# Designing a minibinder for a Chloroflexota HEPN domain-containing protein

Target sequence: MHLSSDTQGALGLFAEAAQDMATASVELSLGRHFACVDFCNQAAEKAAQAVSLLRFGRRTTYDHDLRALGSQVGAPNDILPEMERLTPFHPEAFYADTPPEEADEVINAEQAGSYVQSARKILRWARSIVLSV

Starting binder sequence: MSEIIEFLDALIEYDKPKIVKKAREMEEKFVKDGDDIFKSFIYNNPEKFKKFLQILKKSSQDEEFAKPFQSFFNKMVGI

The site on this HEPN domain-containing protein lies mainly along two helical stretches, L11 to E27 and R120 to L131. It mixes nonpolar residues such as A18, A22 and V26 with acidic E16 and D20 and basic R120, R124 and R127. The 79-residue binder meets it chiefly through helices 1, 3 and 4 and neighboring loops.

All structures and outcomes here come from computational predictions of the interface, not from measurements. Each candidate is made from the baseline, the best design so far, and compared with it.

## Helix 4 and the edges of the interface

Binder residues E47 and F73 make no steady contact with the target. Is predicted binding worse or better with E47T + F73E?

Prediction: Better, and this candidate becomes the baseline. Neither new side chain engages the target. Elsewhere, binder N44 gains a hydrogen bond to target E16 and binder I55 meets target V26, while binder E13 loses its salt bridge to target R120. The benefit may be indirect and cannot be assigned to either mutation.

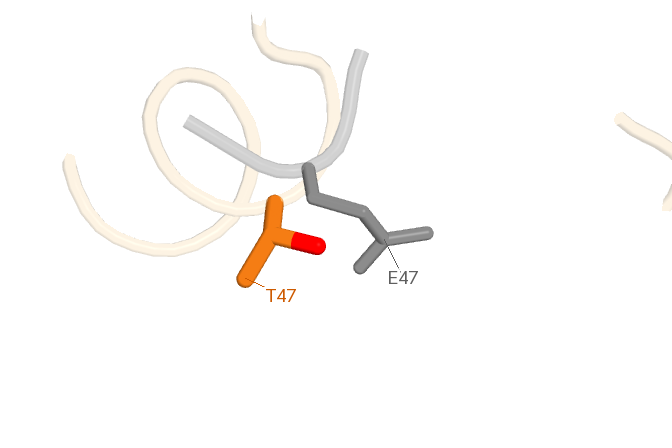
E47T, with the old side chain gray and the new one orange; target residues, blue in close-ups, are too distant to appear here. The close-ups each come from a single predicted structure, whose polar contacts are dashed; the text counts only contacts that most of the models share.

Binder F52, in helix 4, rests against target Q19 and A22. Does F52R hurt or help modelled binding?

Prediction: It hurts, so F52 stays. The arginine trades that packing for salt bridges with target E16 and D20, but comes close to the positive charge of target K46. The new bridges probably fail to repay the lost packing and the repulsion.

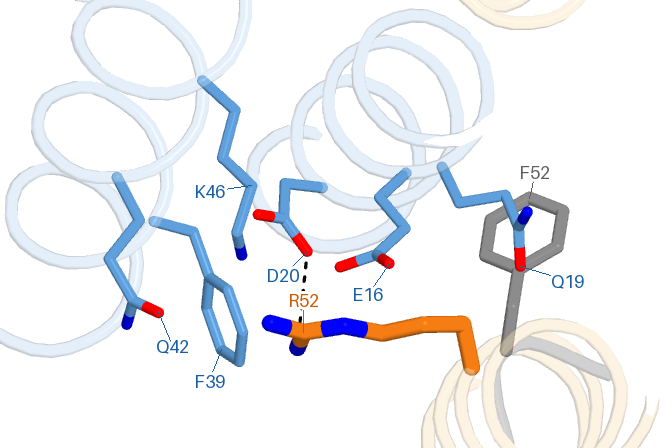
F52R near target E16, Q19, D20 and K46, with the old binder laid onto the new pose.

Binder I5 only grazes target R127 and L131, and binder M26, D36 and A66 have no steady target contact in the baseline. Does I5F + M26L + D36M + A66I sacrifice predicted binding strength?

Prediction: No, computed strength improves, and all four mutations are carried forward. Binder F5 lies against target L11 and L131, although binder L8 loses contact with the latter. A larger ring spanning two leucines is a plausible cause, but its effect is not isolated.

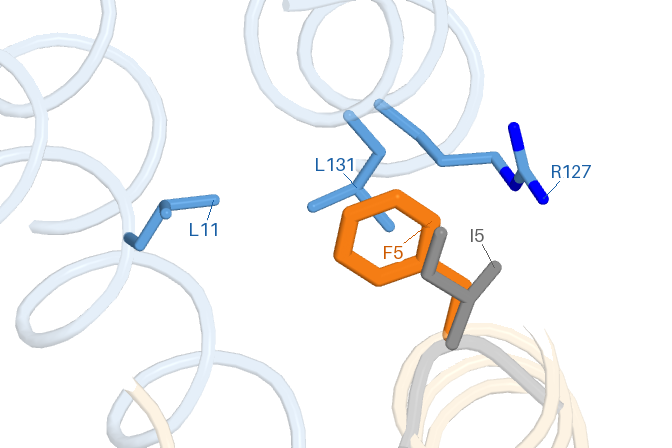
I5F beside target L11, R127 and L131.

## Around target Q19, A22 and V26

Briefly: what does F52I, which replaces the binder's ring against target Q19 and A22, do to predicted binding?

Prediction: It impairs it, and the baseline stands. Isoleucine reaches target Q19 but not A22, and binder I55 loses its packing with target T23. Being nonpolar seems insufficient here without the ring's reach or shape.

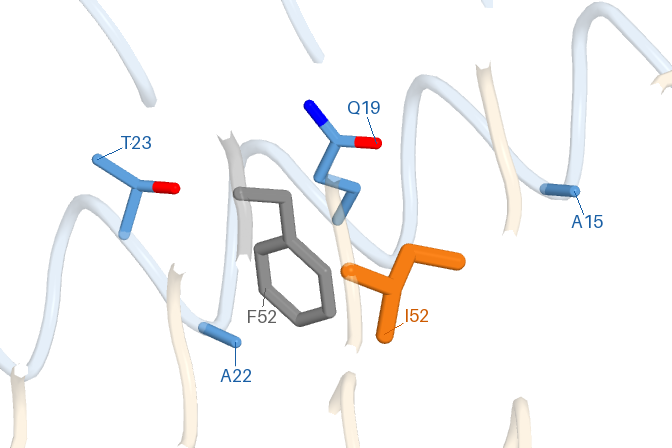
F52I with target A15, Q19, A22 and T23.

Binder L11 covers target A18, Q19 and A22, and binder F41 meets target A15 and Q19. Binder N45 and F49 brush target E16 and Q19, respectively. Is modelled binding worse or better with L11Q + F41M + N45E + F49D?

Prediction: Far worse, and the candidate is dropped. No reliable bound arrangement emerges, so there are no new contacts to interpret. Making nonpolar positions polar and adding negative charge near an acidic patch could both contribute.

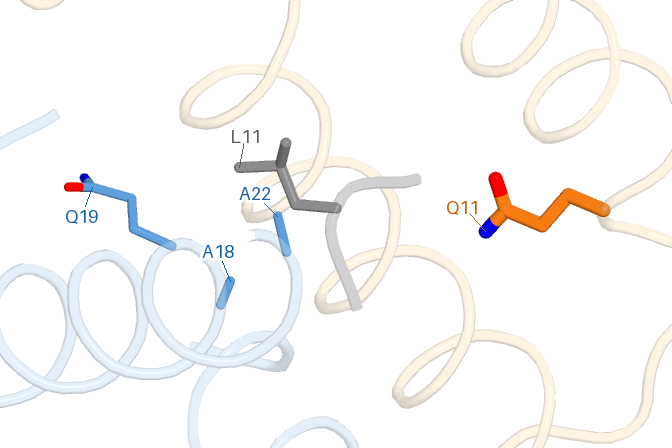
L11Q laid onto the earlier design's pose, beside target A18, Q19 and A22.

Binder Y14 lies across target A22, S25 and V26. Binder K48 packs against target E16 and forms a salt bridge with it, close to positively charged target K46. Does Y14F + K48V hurt or help predicted binding?

Prediction: It hurts, and neither mutation is kept. Binder F14 retains the tyrosine's partners, whereas V48 gives up the salt bridge for packing with target A15 and a backbone hydrogen bond to target Q19. Binder K51 now sits near target K46, and binder S59 leaves target V26. Poorer charge pairing may matter, but either mutation could be responsible.

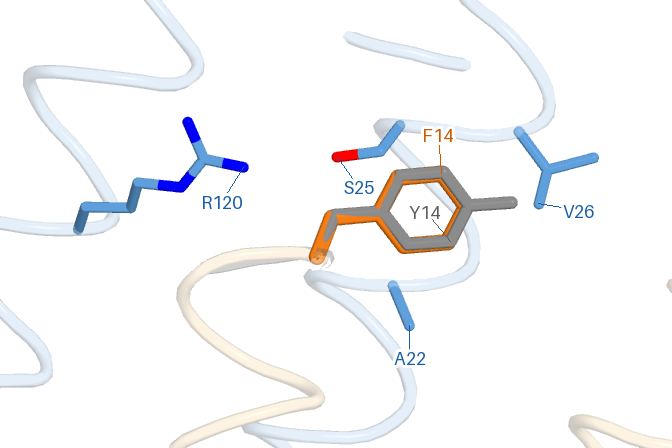
Y14F with target A22, S25, V26 and R120.

Does F52N, putting a short amide where the binder's ring meets target Q19 and A22, sacrifice predicted binding strength?

Prediction: Yes, the computed loss is large, and F52 remains. Asparagine keeps only the contact with target Q19. It is probably too small and polar to replace the ring's broad packing surface.

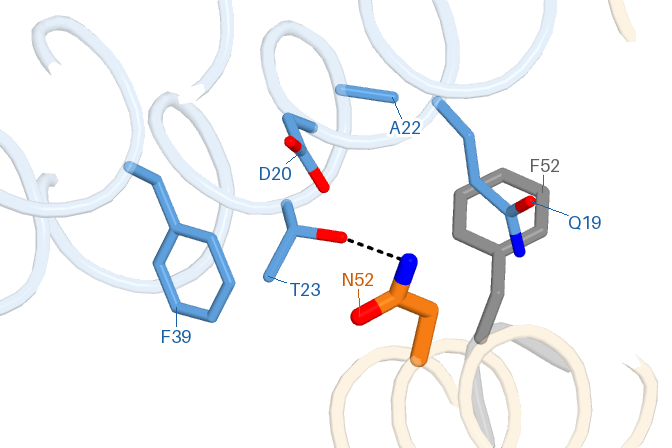
F52N among target Q19, D20, A22, T23 and F39.

F52Q places a longer amide at the same binder position, facing target Q19 and A22. In brief, what happens to modelled binding?

Prediction: It is greatly impaired, so the baseline holds. Glutamine touches target Q19 and hydrogen-bonds to target D20, but misses A22. As with arginine, a new polar interaction appears to be a poor exchange for aromatic packing.

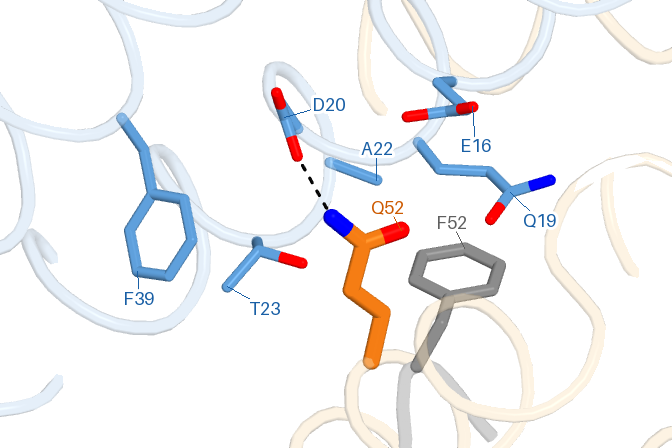
F52Q among target E16, Q19, D20, A22, T23 and F39.

Binder L56, in helix 4, makes only glancing contact with target V26. Is predicted binding worse or better with L56I?

Prediction: Better, and L56I joins the baseline. Isoleucine lightly touches both A22 and V26 on the target. Its different branching may suit this nonpolar patch, though such faint contacts offer only a partial explanation.

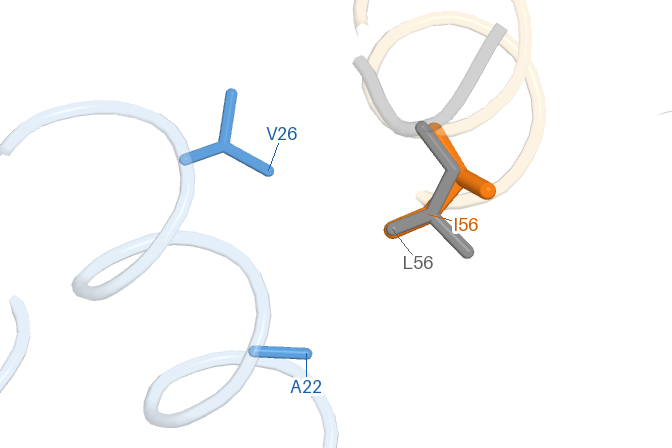
L56I beside target A22 and V26.

Y14F alone removes the hydroxyl from the binder loop residue covering target A22, S25 and V26. Does it hurt or help computed binding?

Prediction: It hurts, and Y14 is retained. Phenylalanine meets the same residues, so the contacts do not explain the loss. The hydroxyl may suit partly polar surroundings, but no specific hydrogen bond is evident.

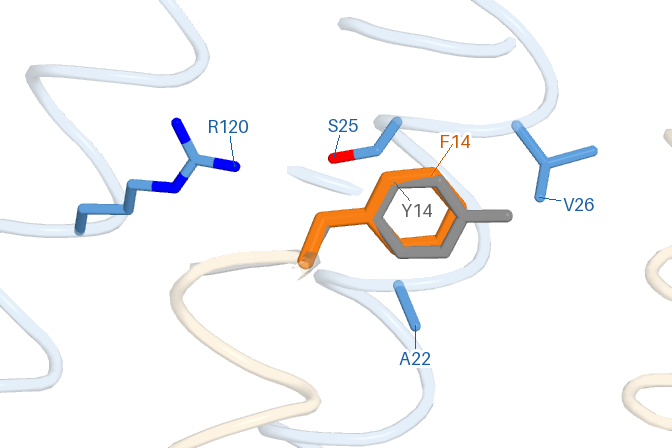
Y14F facing target A22, S25, V26 and R120.

## The acidic patch and positions outside the interface

In the present baseline, binder K48 leans on target E16 and forms a salt bridge with target D20, near target K46. Does K48V alone sacrifice predicted binding strength?

Prediction: Yes, computed strength falls sharply, and K48 stays. The binder shifts, with valine against target A15 and a backbone hydrogen bond to target Q19. Binder N45 loses its hold on target E16, and binder F52 leaves target A22. The lysine's charge pairing probably helps position the binder, despite the like charge nearby.

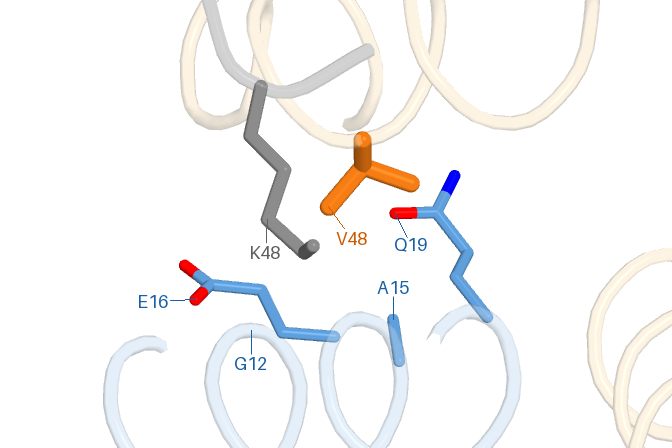
K48V near target G12, A15, E16 and Q19, with the old binder laid onto the new pose.

Binder V20, in helix 2, has no lasting contact with the target. Briefly: how does V20K affect predicted binding?

Prediction: It improves it, and V20K enters the baseline. Lysine makes no steady target contact either, so the contacts leave this gain unexplained.

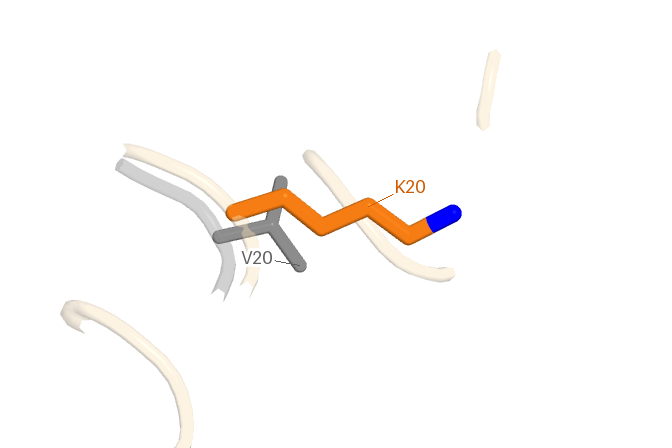
V20K, with no target residue near enough to draw.

Binder E6 belongs to helix 1 but does not consistently touch the target. Is modelled binding worse or better with E6Q?

Prediction: Neither; it is about the same, and the baseline keeps E6. Glutamine also finds no steady partner, suggesting that this charge matters little to the interface.

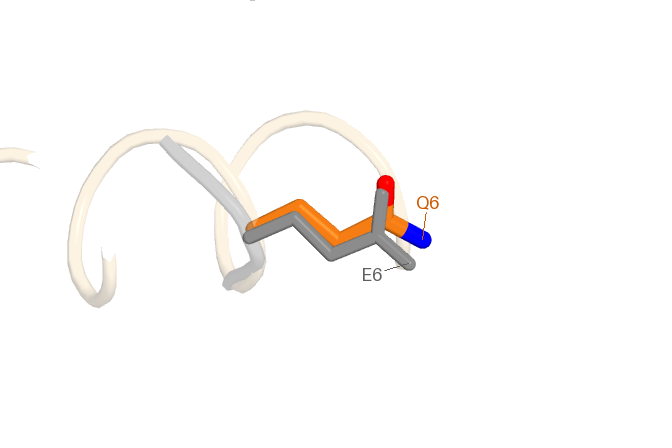
E6Q, with no target residue within drawing distance.

Binder K48 pairs with target D20 near target K46, while binder K58 has no steady target partner. Does K48V + K58E hurt or help predicted binding?

Prediction: It hurts greatly, and both mutations are discarded. The binder moves, bringing V48 against target Q8 and L11, while E58 hydrogen-bonds to target Q19. Binder N44 and N45 form hydrogen bonds with the target's N-terminus, but binder L11, F41 and N44 lose packing with target Q19, L11 and G12, respectively. The new bonds apparently cannot compensate for the displacement.

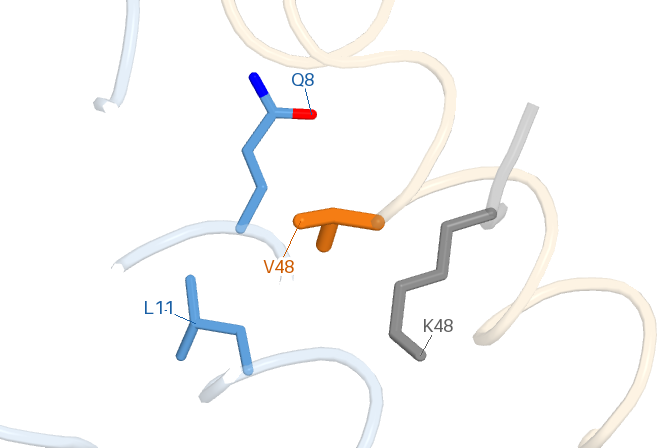
K48V beside target Q8 and L11, with the old binder laid onto the new pose.

With binder K58 left in place, does K48V, replacing the partner of target D20, sacrifice this baseline's predicted binding strength?

Prediction: Yes, the modelled loss is again large, and the baseline is unchanged. The binder shifts, valine settles against target Q8 and L11, and binder L11, F41 and N44 lose the same packing. K48V is therefore enough to cause the disruption without K58E, supporting an anchoring role for the lysine.

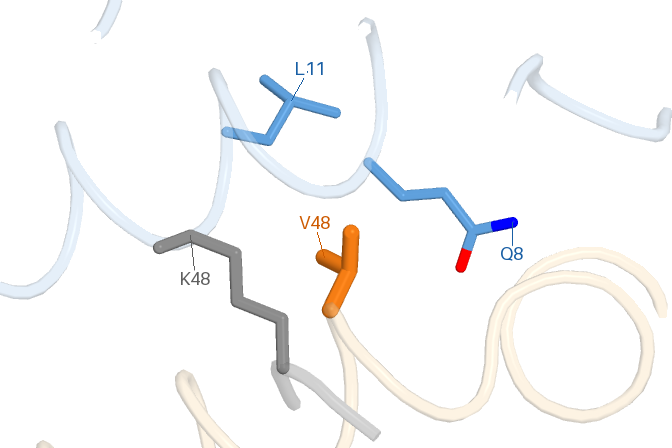
K48V with target Q8 and L11, the old binder superimposed on the new pose.

## Helices 1 and 3

Binder M1 touches the target's own M1, binder F5 spans target L11 and L131, and binder F41 meets target L11. Binder I12 nestles among target F14, A18, R120 and L123, with a backbone hydrogen bond to R120. Briefly: what does M1Y + F5K + I12L + F41L do to predicted binding?

Prediction: It impairs it, and none of the mutations is kept. Binder Y1 reaches target L3 and L11. Binder K5 touches target L131 and hydrogen-bonds to its backbone, but loses target L11. Binder L12 keeps the backbone bond yet packs only with target F14 and L123, and binder L41 just skims target Q19. Thinner nonpolar packing is a likely cause, though no single mutation can be blamed.

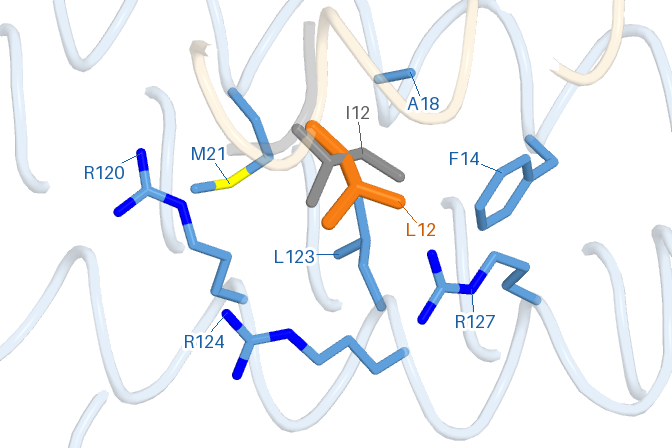
I12L among target F14, A18, M21, R120, L123, R124 and R127.

## The whole interface

The best design carries I5F + V20K + M26L + D36M + E47T + L56I + A66I + F73E. It is predicted to bind far better than the starting binder, with a confidently modelled interface.

Final binder sequence: MSEIFEFLDALIEYDKPKIKKKARELEEKFVKDGDMIFKSFIYNNPTKFKKFLQIIKKSSQDEEFIKPFQSFENKMVGI

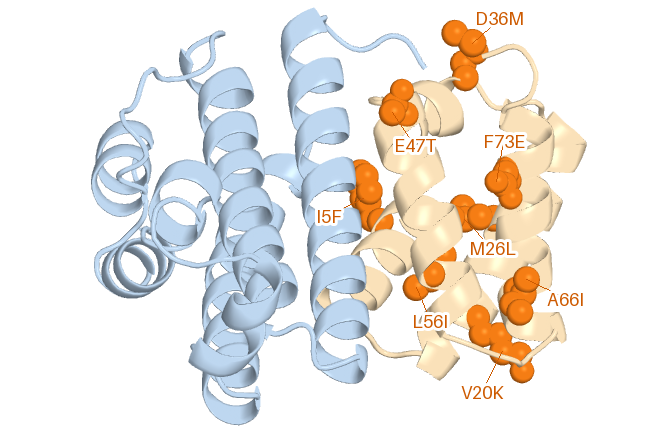
The final complex, with the target pale blue, the binder pale orange and side chains that differ from the start as orange spheres.

The predictions favor a nonpolar face on binder helix 1, where F5, L8, L11 and I12 cover target L11, F14, A15, A18, A22, L123 and L131. Beside that face, acidic binder D9 and E13 pair with target R127 and R124, although neither is tested by mutation.

Around target Q19, A22 and V26, the favored binder residues are tyrosine at 14, phenylalanine at 52 and isoleucine at 56, with F49 and I55 adding packing. At the target's acidic patch, the models favor lysine at binder position 48 opposite target D20, alongside binder N44 hydrogen-bonded to target E16. Positions without steady contact can also matter, as lysine at binder position 20 shows.

On the binder, the predictions disfavor valine at 48, removal of the Y14 hydroxyl, and replacement of F52 by arginine, isoleucine or especially an amide. They also argue against stripping several nonpolar contacts at once. In these models, a new hydrogen bond or salt bridge does not appear to make up for lost packing.